Biochemist: The target is an ADP-ribosylation factor family protein: MYHLAKSLYLYATSKEEYSVLLLGLDNAGKTTLLSQIKAFYLPRPDGAPAPNPGKTVPTVGQNVATIPLPDMYLKIWDVGGQISMRGLWQSYYASCHAIIFVVDSTDVGQDPDITRLPSSASRRPSSASGPSGNNPATSPSPSFSEQMAGINAASDFGRLDECRQVLESVLQSADVAGVPILVLANKQDREDCVEVVRIKEGFVRRVFEGEKGGGVRDSRVLPVSALLGSGVQEAVEWVRSRVKWNKEGRPPVMK

The starting minibinder has 82 residues: NREELEKLMEEFMKEMDKRMKDHFKRFFRFLESPDEDEEDKFEGEREREFMIKEFIEMMKIFFIVFIVMIIELEEEEEKEKQ

The two are predicted to dock like this:
Amino acid sequence: MYHLAKSLYLYATSKEEYSVLLLGLDNAGKTTLLSQIKAFYLPRPDGAPAPNPGKTVPTVGQNVATIPLPDMYLKIWDVGGQISMRGLWQSYYASCHAIIFVVDSTDVGQDPDITRLPSSASRRPSSASGPSGNNPATSPSPSFSEQMAGINAASDFGRLDECRQVLESVLQSADVAGVPILVLANKQDREDCVEVVRIKEGFVRRVFEGEKGGGVRDSRVLPVSALLGSGVQEAVEWVRSRVKWNKEGRPPVMK
Amino acid sequence: NREELEKLMEEFMKEMDKRMKDHFKRFFRFLESPDEDEEDKFEGEREREFMIKEFIEMMKIFFIVFIVMIIELEEEEEKEKQ
Repeated sequence: MYHLAKSLYLYATSKEEYSVLLLGLDNAGKTTLLSQIKAFYLPRPDGAPAPNPGKTVPTVGQNVATIPLPDMYLKIWDVGGQISMRGLWQSYYASCHAIIFVVDSTDVGQDPDITRLPSSASRRPSSASGPSGNNPATSPSPSFSEQMAGINAASDFGRLDECRQVLESVLQSADVAGVPILVLANKQDREDCVEVVRIKEGFVRRVFEGEKGGGVRDSRVLPVSALLGSGVQEAVEWVRSRVKWNKEGRPPVMK
Repeated sequence: NREELEKLMEEFMKEMDKRMKDHFKRFFRFLESPDEDEEDKFEGEREREFMIKEFIEMMKIFFIVFIVMIIELEEEEEKEKQ
């Protein structure tokens, strides 16, 4: 019967819709990242120029994009990262299937958990280690100007602490229990960025393995440059696979 | 009628081809990723297992739809003889 074949065809070819929540501090690059995702995956009208990813403003409310993939739609919610907007995040938690948490790799300051980790090129010897900070020797008596610069650098230390507190609050919400989380180390195009391995080991792992890390979930840390678009496709592919694998725990909307 | 079924079958075969190509592209991209440590190796084994499971489920569904379409085409052909 034609109606049965058509019904099965529509069922078999329908695309599941998964909601993805794009989180992170203000100026982490969430809006630029979303613009790049849209540029890679949405058809552009009639010769329109590519969006300019370097000209974004802080997100005050929300931006949403539905990304068509061959087997699904990813509905990506970019909710503002300013402290006044973070209360809105919880309204999206119960309905999301994955979280992308964006970290500014250039705004880690002088966090000792990151600055003490060896780079991939400079491994810390276990038995011969001096102070873990890598820079035990300092200049003799810094000038007043250098002292004031050091004080200002220490005050910038709180952005990674703020980022940690935000990520911990997300992980402890029961509404996102078991939700896959992709942490993106953004701004890897910058010379002043911290290497991904340091962000993974010194920040992300410590949060996830800490007492506020929550339960078991799929997670990963990937390097990206939202400005250049590098790493964007790998990020989307990770999310695409993990929302499908978690389908029994968090079923999609059928379209 | 038969023309509508043939068009539907053509669209189904096109969609199936698109999804098969996408699945193989994803699978080969996974195979090209280097394993850097034990965590990456464990994650790669999990990923392969899920991709195989996903492929099998996709093929089951496409096979069922294809069989139903063949049966309905044969029924329409018999109606046209009468």

Where does it sit?

Structural biologist: Its two helices lie against the target's N-terminal and C-terminal helices and the surface nearby. Every structure and binding effect here comes from computational prediction, and none is measured.

Biochemist: What do the binder replacements E11K, E15R and R29K do?

Structural biologist: In the first helix, Glu11 and Glu15 touch target Tyr9 and Thr13, while Arg29 has no steady partner. Predicted affinity decreases sharply, and the candidate cannot be placed reliably. Added positive charge near target Lys15 may be responsible.

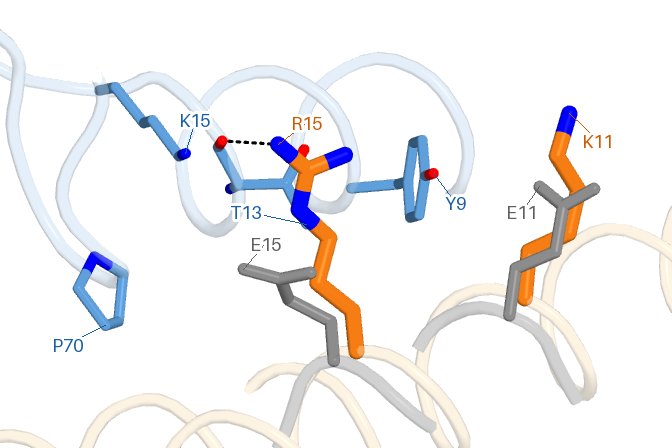
E15R and E11K are shown near target Tyr9, Thr13 and Lys15, with old side chains gray, new ones orange and target residues blue. In every panel, a dashed line is a polar contact in that particular model; some don't hold up in repeat predictions, and the text doesn't count them.

Biochemist: And E43Y with E47W, in the second helix?

Structural biologist: Both glutamates form salt bridges with target Arg242. Predicted affinity holds level, so the parent sequence, the best so far, stays. Tyr43 lies against target Arg220, Trp238, Arg242 and Trp245, and Trp47 hydrogen-bonds to target Glu237, perhaps offsetting the lost bridges.

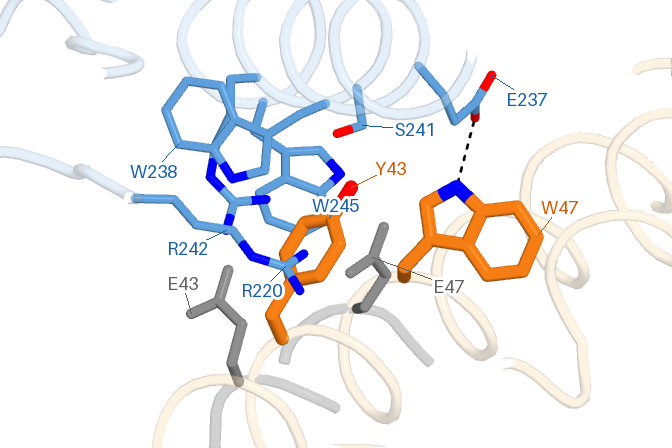
E47W and E43Y appear with target Arg220, Glu237, Trp238 and Arg242.

Biochemist: What about E4A and E47K?

Structural biologist: Glu4 touches target Tyr2, and Glu47 meets target Arg242 and Trp245. The pair is expected to hurt. No dependable arrangement emerges, possibly because lysine repels that arginine.

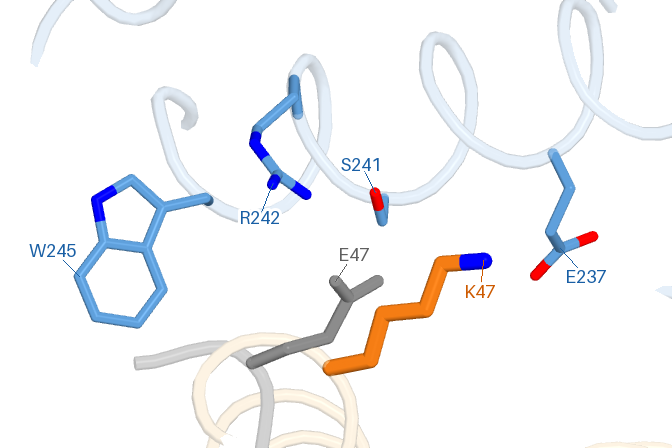
E47K is drawn with target Arg242 and Trp245.

Biochemist: How do D22Y and E54Q fare?

Structural biologist: Asp22 and Glu54 pair with target Arg240 and Lys244. The modelled interaction gets weaker. Both new residues hydrogen-bond to Arg240, probably poor compensation for two salt bridges.

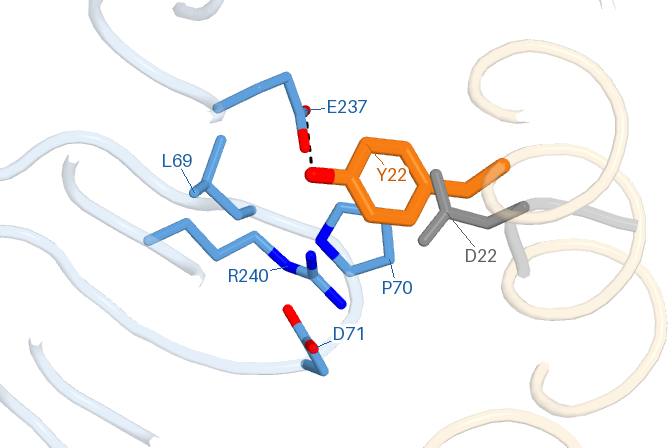
D22Y appears with target Pro70, Glu237 and Arg240.

Biochemist: And R19Q, D22L and E72V?

Structural biologist: Arg19 hydrogen-bonds to the target backbone at Thr13, as Glu72 does at Met1, Tyr2 and Ala5; Asp22 pairs with target Arg240. Predicted affinity decreases. The binder's placement becomes uncertain, plausibly from losing polar anchors.

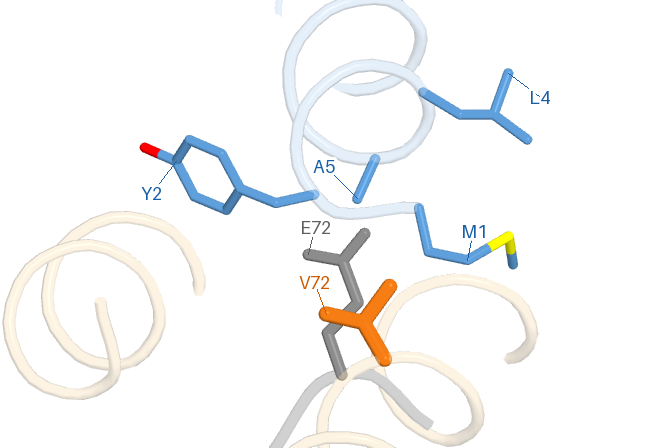
E72V is shown with target Met1, Tyr2, Leu4 and Ala5.

Biochemist: What follows from R29L, R46H and F50T?

Structural biologist: Arg29 is unengaged, Arg46 pairs with target Asp218, and Phe50 rests on target Trp245. The modelled interaction is essentially unchanged. Leu29 reaches target Glu234 and Glu237, His46 disengages and Thr50 keeps Trp245, so gains and losses may cancel.

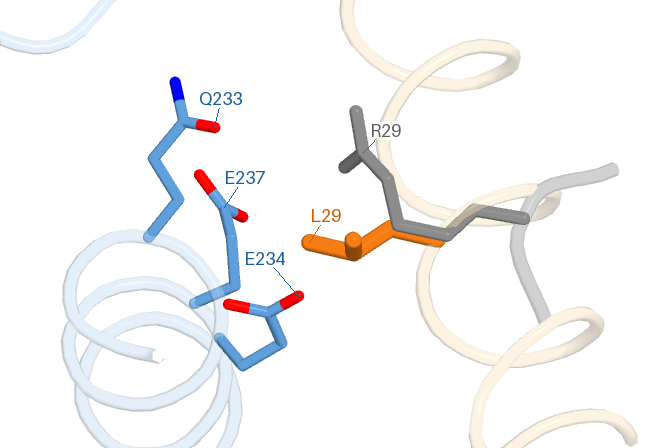
R29L appears with target Gln233, Glu234 and Glu237.

Biochemist: And R19N with E47D?

Structural biologist: Arg19 holds the backbone of target Thr13, and Glu47 pairs with target Arg242. Predicted affinity decreases. Asp47 preserves the bridge, whereas Asn19 only grazes target Pro70, which suggests position 19 bears the cost.

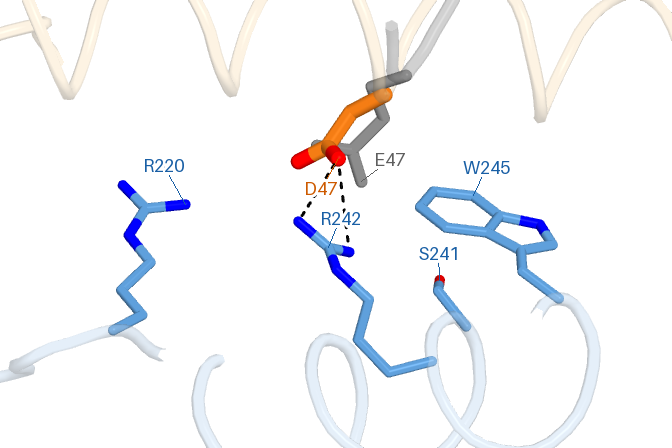
E47D is drawn with target Arg242 and Trp245.

Biochemist: What about F30V, I61K and E72F?

Structural biologist: Phe30 lacks a steady partner, Ile61 touches target Ala12, and Glu72 bonds to the target's N-terminal backbone. Predicted affinity increases, making this candidate the parent sequence. Phe72 covers target Met1, Leu4 and Ala5, Lys61 meets target Tyr11, and Val30 stays unengaged. An aromatic ring plausibly suits that hydrophobic patch, though its contribution is not isolated.

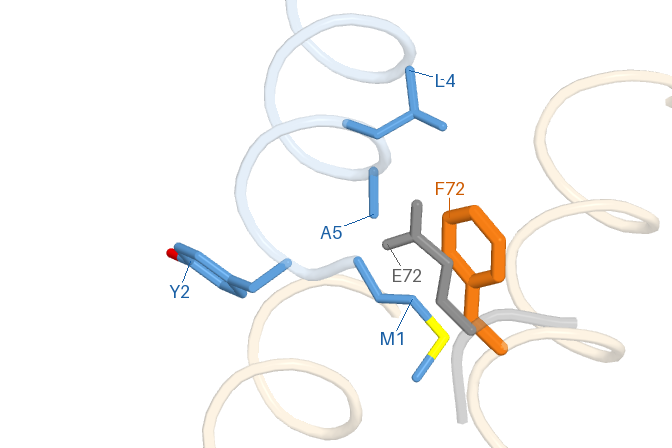
E72F is shown with target Met1, Tyr2, Leu4 and Ala5.

Biochemist: How about L5I, R19W and R46E?

Structural biologist: Leu5 touches target Tyr2, Arg19 bonds to the target backbone at Thr13 and Pro70, and Arg46 pairs with target Asp218. The modelled interaction gets weaker. The new residues meet target Met1, Asp71 and Trp245 respectively, packing that apparently cannot replace the polar bonds.

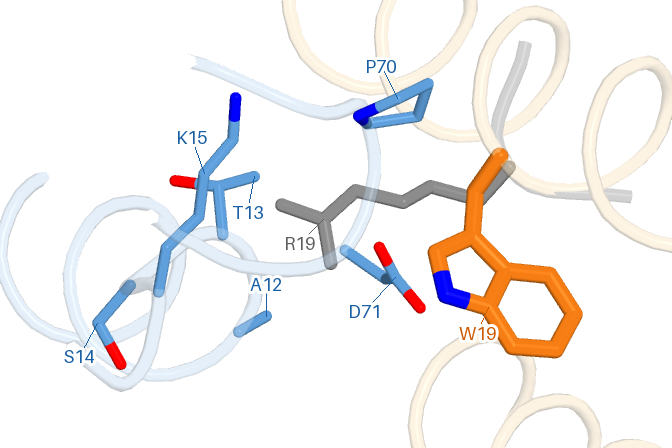
R19W appears with target Thr13, Pro70 and Asp71.

Biochemist: And E4Y, R26L and E47M?

Structural biologist: Glu4 touches target Tyr2, Arg26 bridges target Asp71 and Glu237, and Glu47 pairs with target Arg242. This combination is expected to hurt. Tyr4 keeps its partner, Leu26 meets target Pro70 and Glu237, and Met47 meets target Glu237 and Ser241. Removing a positive charge between two acids is the likely cost.

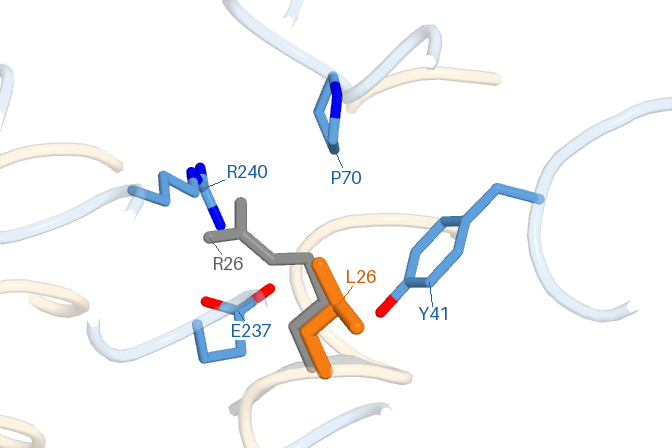
R26L is shown near target Pro70, Glu237 and Arg240, with the old binder overlaid on the new pose.

Biochemist: What do R19K and R46V do?

Structural biologist: Arg19 has its two backbone partners, and Arg46 its bridge to target Asp218. Predicted affinity decreases. Lys19 bonds to the target backbone at Ala12 instead, and Val46 touches target Trp245. Charge alone may not substitute for arginine's branched array of hydrogen-bond donors.

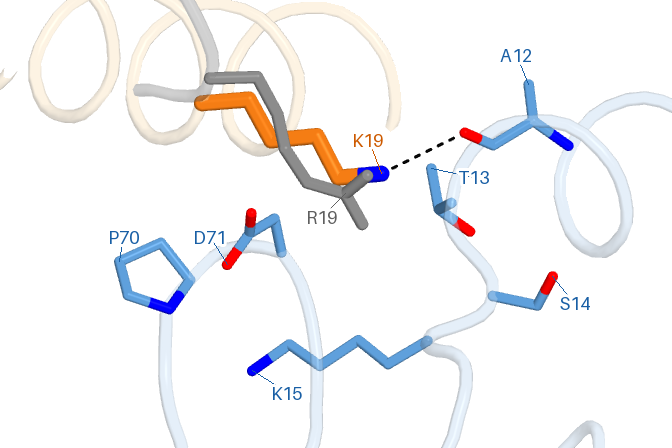
R19K appears with target Ala12, Thr13 and Pro70.

Biochemist: And E4L, L5I and E43R?

Structural biologist: Glu4 and Leu5 touch target Tyr2, while Glu43 pairs with target Arg242. Predicted affinity hardly moves, and the parent sequence stays. Leu4 keeps Tyr2 and Ile5 spreads across target Met1, Tyr2 and Ala5, perhaps balancing repulsion between Arg43 and target Arg242.

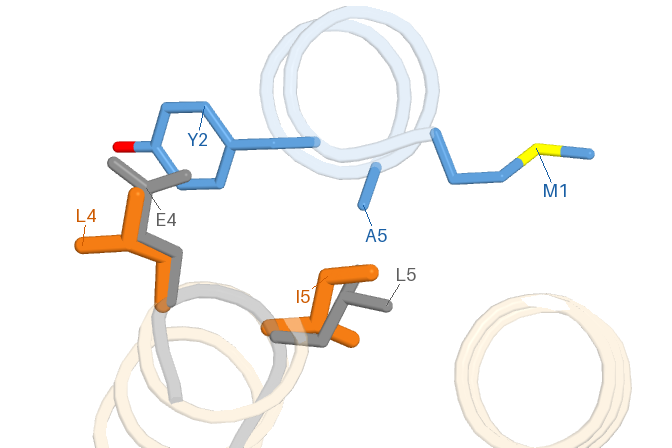
L5I and E4L are drawn with target Met1, Tyr2 and Ala5.

Biochemist: What about S33M, E36L and E43D?

Structural biologist: Ser33 and Glu36, in the binder's connecting loop, lack steady partners; Glu43 pairs with target Arg242. The modelled interaction gets stronger, and all three carry forward. Met33 lies against target Glu234, Glu237 and Trp238, and Leu36 against target Val196, Lys200 and Val221. Asp43 bridges target Arg220 and Arg242 and hydrogen-bonds to Trp238. Both the loop's new packing and the shorter acid's fit could contribute.

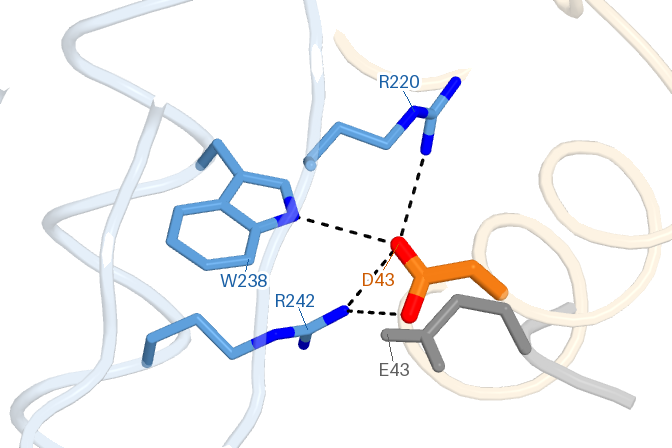
E43D appears with target Arg220, Trp238 and Arg242.

Biochemist: How do E4S, L8K and D37S fare?

Structural biologist: Glu4 touches target Tyr2, binder Leu8 spans target Tyr2, Ala5, Lys6 and Tyr9, and Asp37 bridges target Lys200 and Arg205. Predicted affinity decreases. Ser4 disengages, Lys8 retains only Tyr2, and Ser37 makes glancing contact, so lost packing and lost charge pairing are both plausible causes.

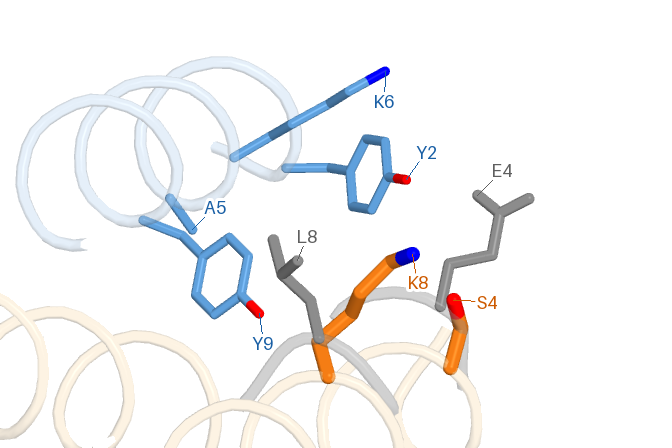
L8K and E4S are shown with target Tyr2, Ala5, Lys6 and Tyr9.

Biochemist: And M33L, D37E and R46M?

Structural biologist: Met33 covers target Glu234, Glu237 and Trp238, Asp37 has its two bridges, and Arg46 meets target Asp218 and Trp245. These replacements are expected to hurt. Of those partners, Leu33 merely brushes Glu234, Glu37 bridges only Lys200, and Met46 keeps Trp245. Side-chain shape and length seem to matter in the loop.

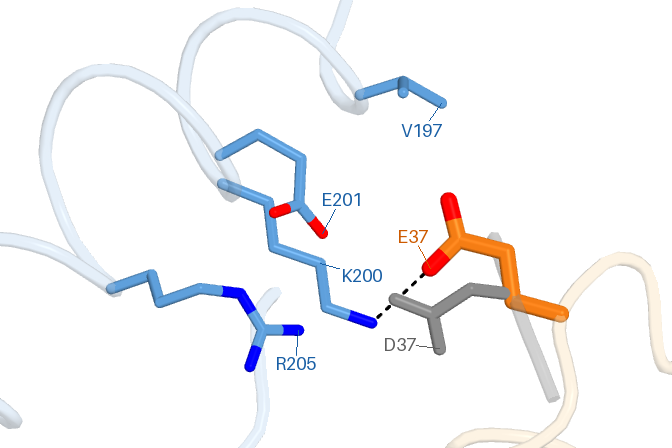
D37E appears with target Lys200, Glu201 and Arg205.

Biochemist: What comes of E47M with M51I?

Structural biologist: Glu47 now hydrogen-bonds to target Ser241, and Met51 has no steady partner. Predicted affinity increases, giving a new parent sequence. Met47 settles against target Glu237 and Trp238, while Ile51 just skims Glu237. With the glutamate no longer in a salt bridge, a nonpolar chain may fit better. Earlier, E47M accompanies R26L in a different parent, which may explain the contrast.

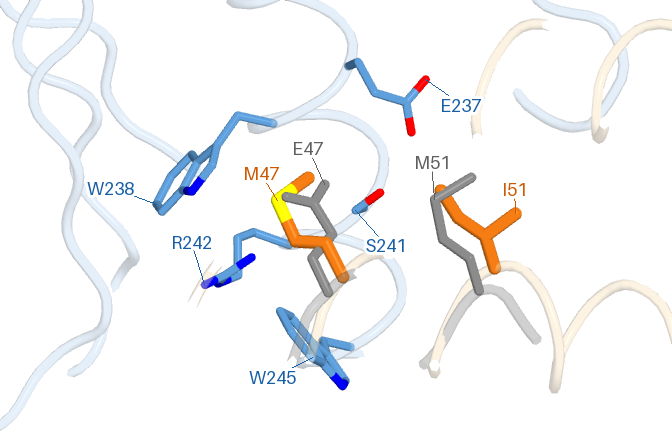
E47M and M51I are drawn with target Glu237, Trp238 and Ser241.

Biochemist: And F12L, K41A and I56L?

Structural biologist: Only Phe12 steadily touches the target, at Tyr9. The modelled interaction stays about the same, so none is kept. Leu12 maintains that contact and the others remain unengaged, suggesting the ring is dispensable.

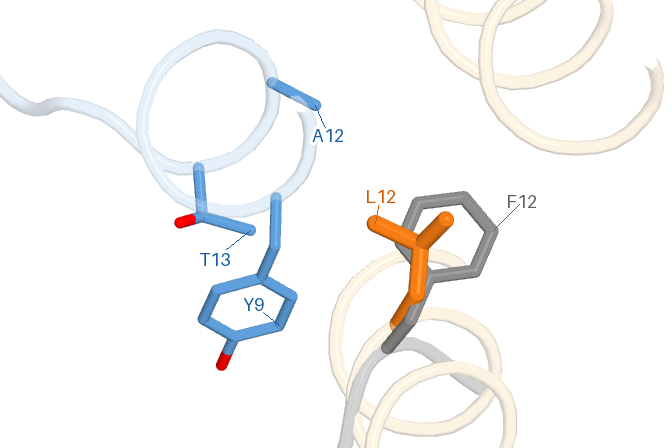
F12L appears with target Tyr9, Ala12 and Thr13.

Biochemist: What about E54D, F66Y and V68I?

Structural biologist: Glu54 pairs with target Lys244, Val68 touches target Leu8, and Phe66 is unengaged. Little change is predicted, and the parent sequence stands. The new residues play the same roles, presumably because their chemistry is similar.

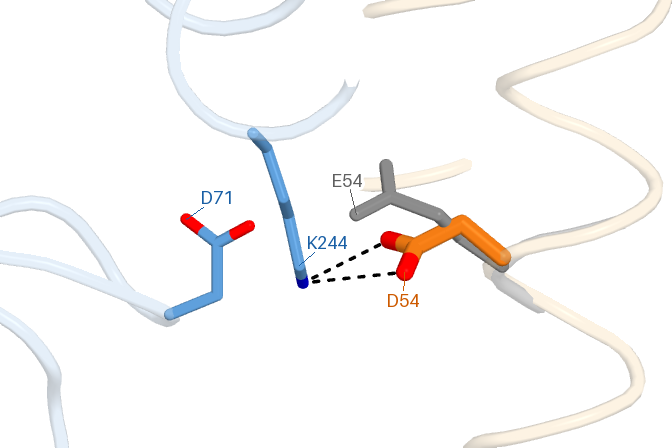
E54D is shown with target Asp71 and Lys244.

Biochemist: Which candidate is best overall?

Structural biologist: The one carrying F30V, S33M, E36L, E43D, E47M, M51I, I61K and E72F. Its modelled interaction is far stronger than the starting design's, and its interface is predicted with confidence.

Its sequence is: NREELEKLMEEFMKEMDKRMKDHFKRFFRVLEMPDLDEEDKFDGERMREFIIKEFIEMMKKFFIVFIVMIIFLEEEEEKEKQ

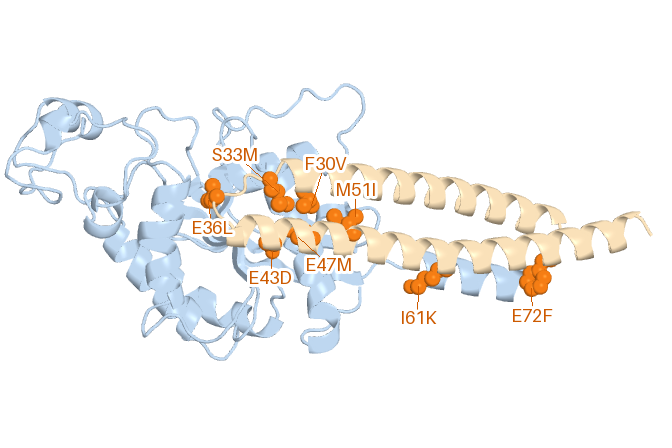
The final complex shows the target in pale blue and the binder in pale orange, with side chains that differ from the start as orange spheres.

Biochemist: So what does this target want from a binder?

Structural biologist: The replacements come in groups, so individual roles are inferred. Along the target's N-terminal helix, the predictions favor hydrophobic binder residues such as Leu8 and Phe72. They also favor methionines at 33 and 47 against target Trp238, and leucine at 36 against target Val196.

Around that packing, they favor binder Arg19 for backbone hydrogen bonds and Arg26 between target Asp71 and Glu237. Acids at binder positions 22, 37, 43 and 54 complement the target's lysines and arginines, with aspartate apparently preferred at 37 and 43. Positions 12, 54 and 68 tolerate similar side chains.

The predictions argue against replacing Arg19 or Arg26, removing the acids at 22, 37 and 54, or putting positive charge at 8, 11, 15 or 47.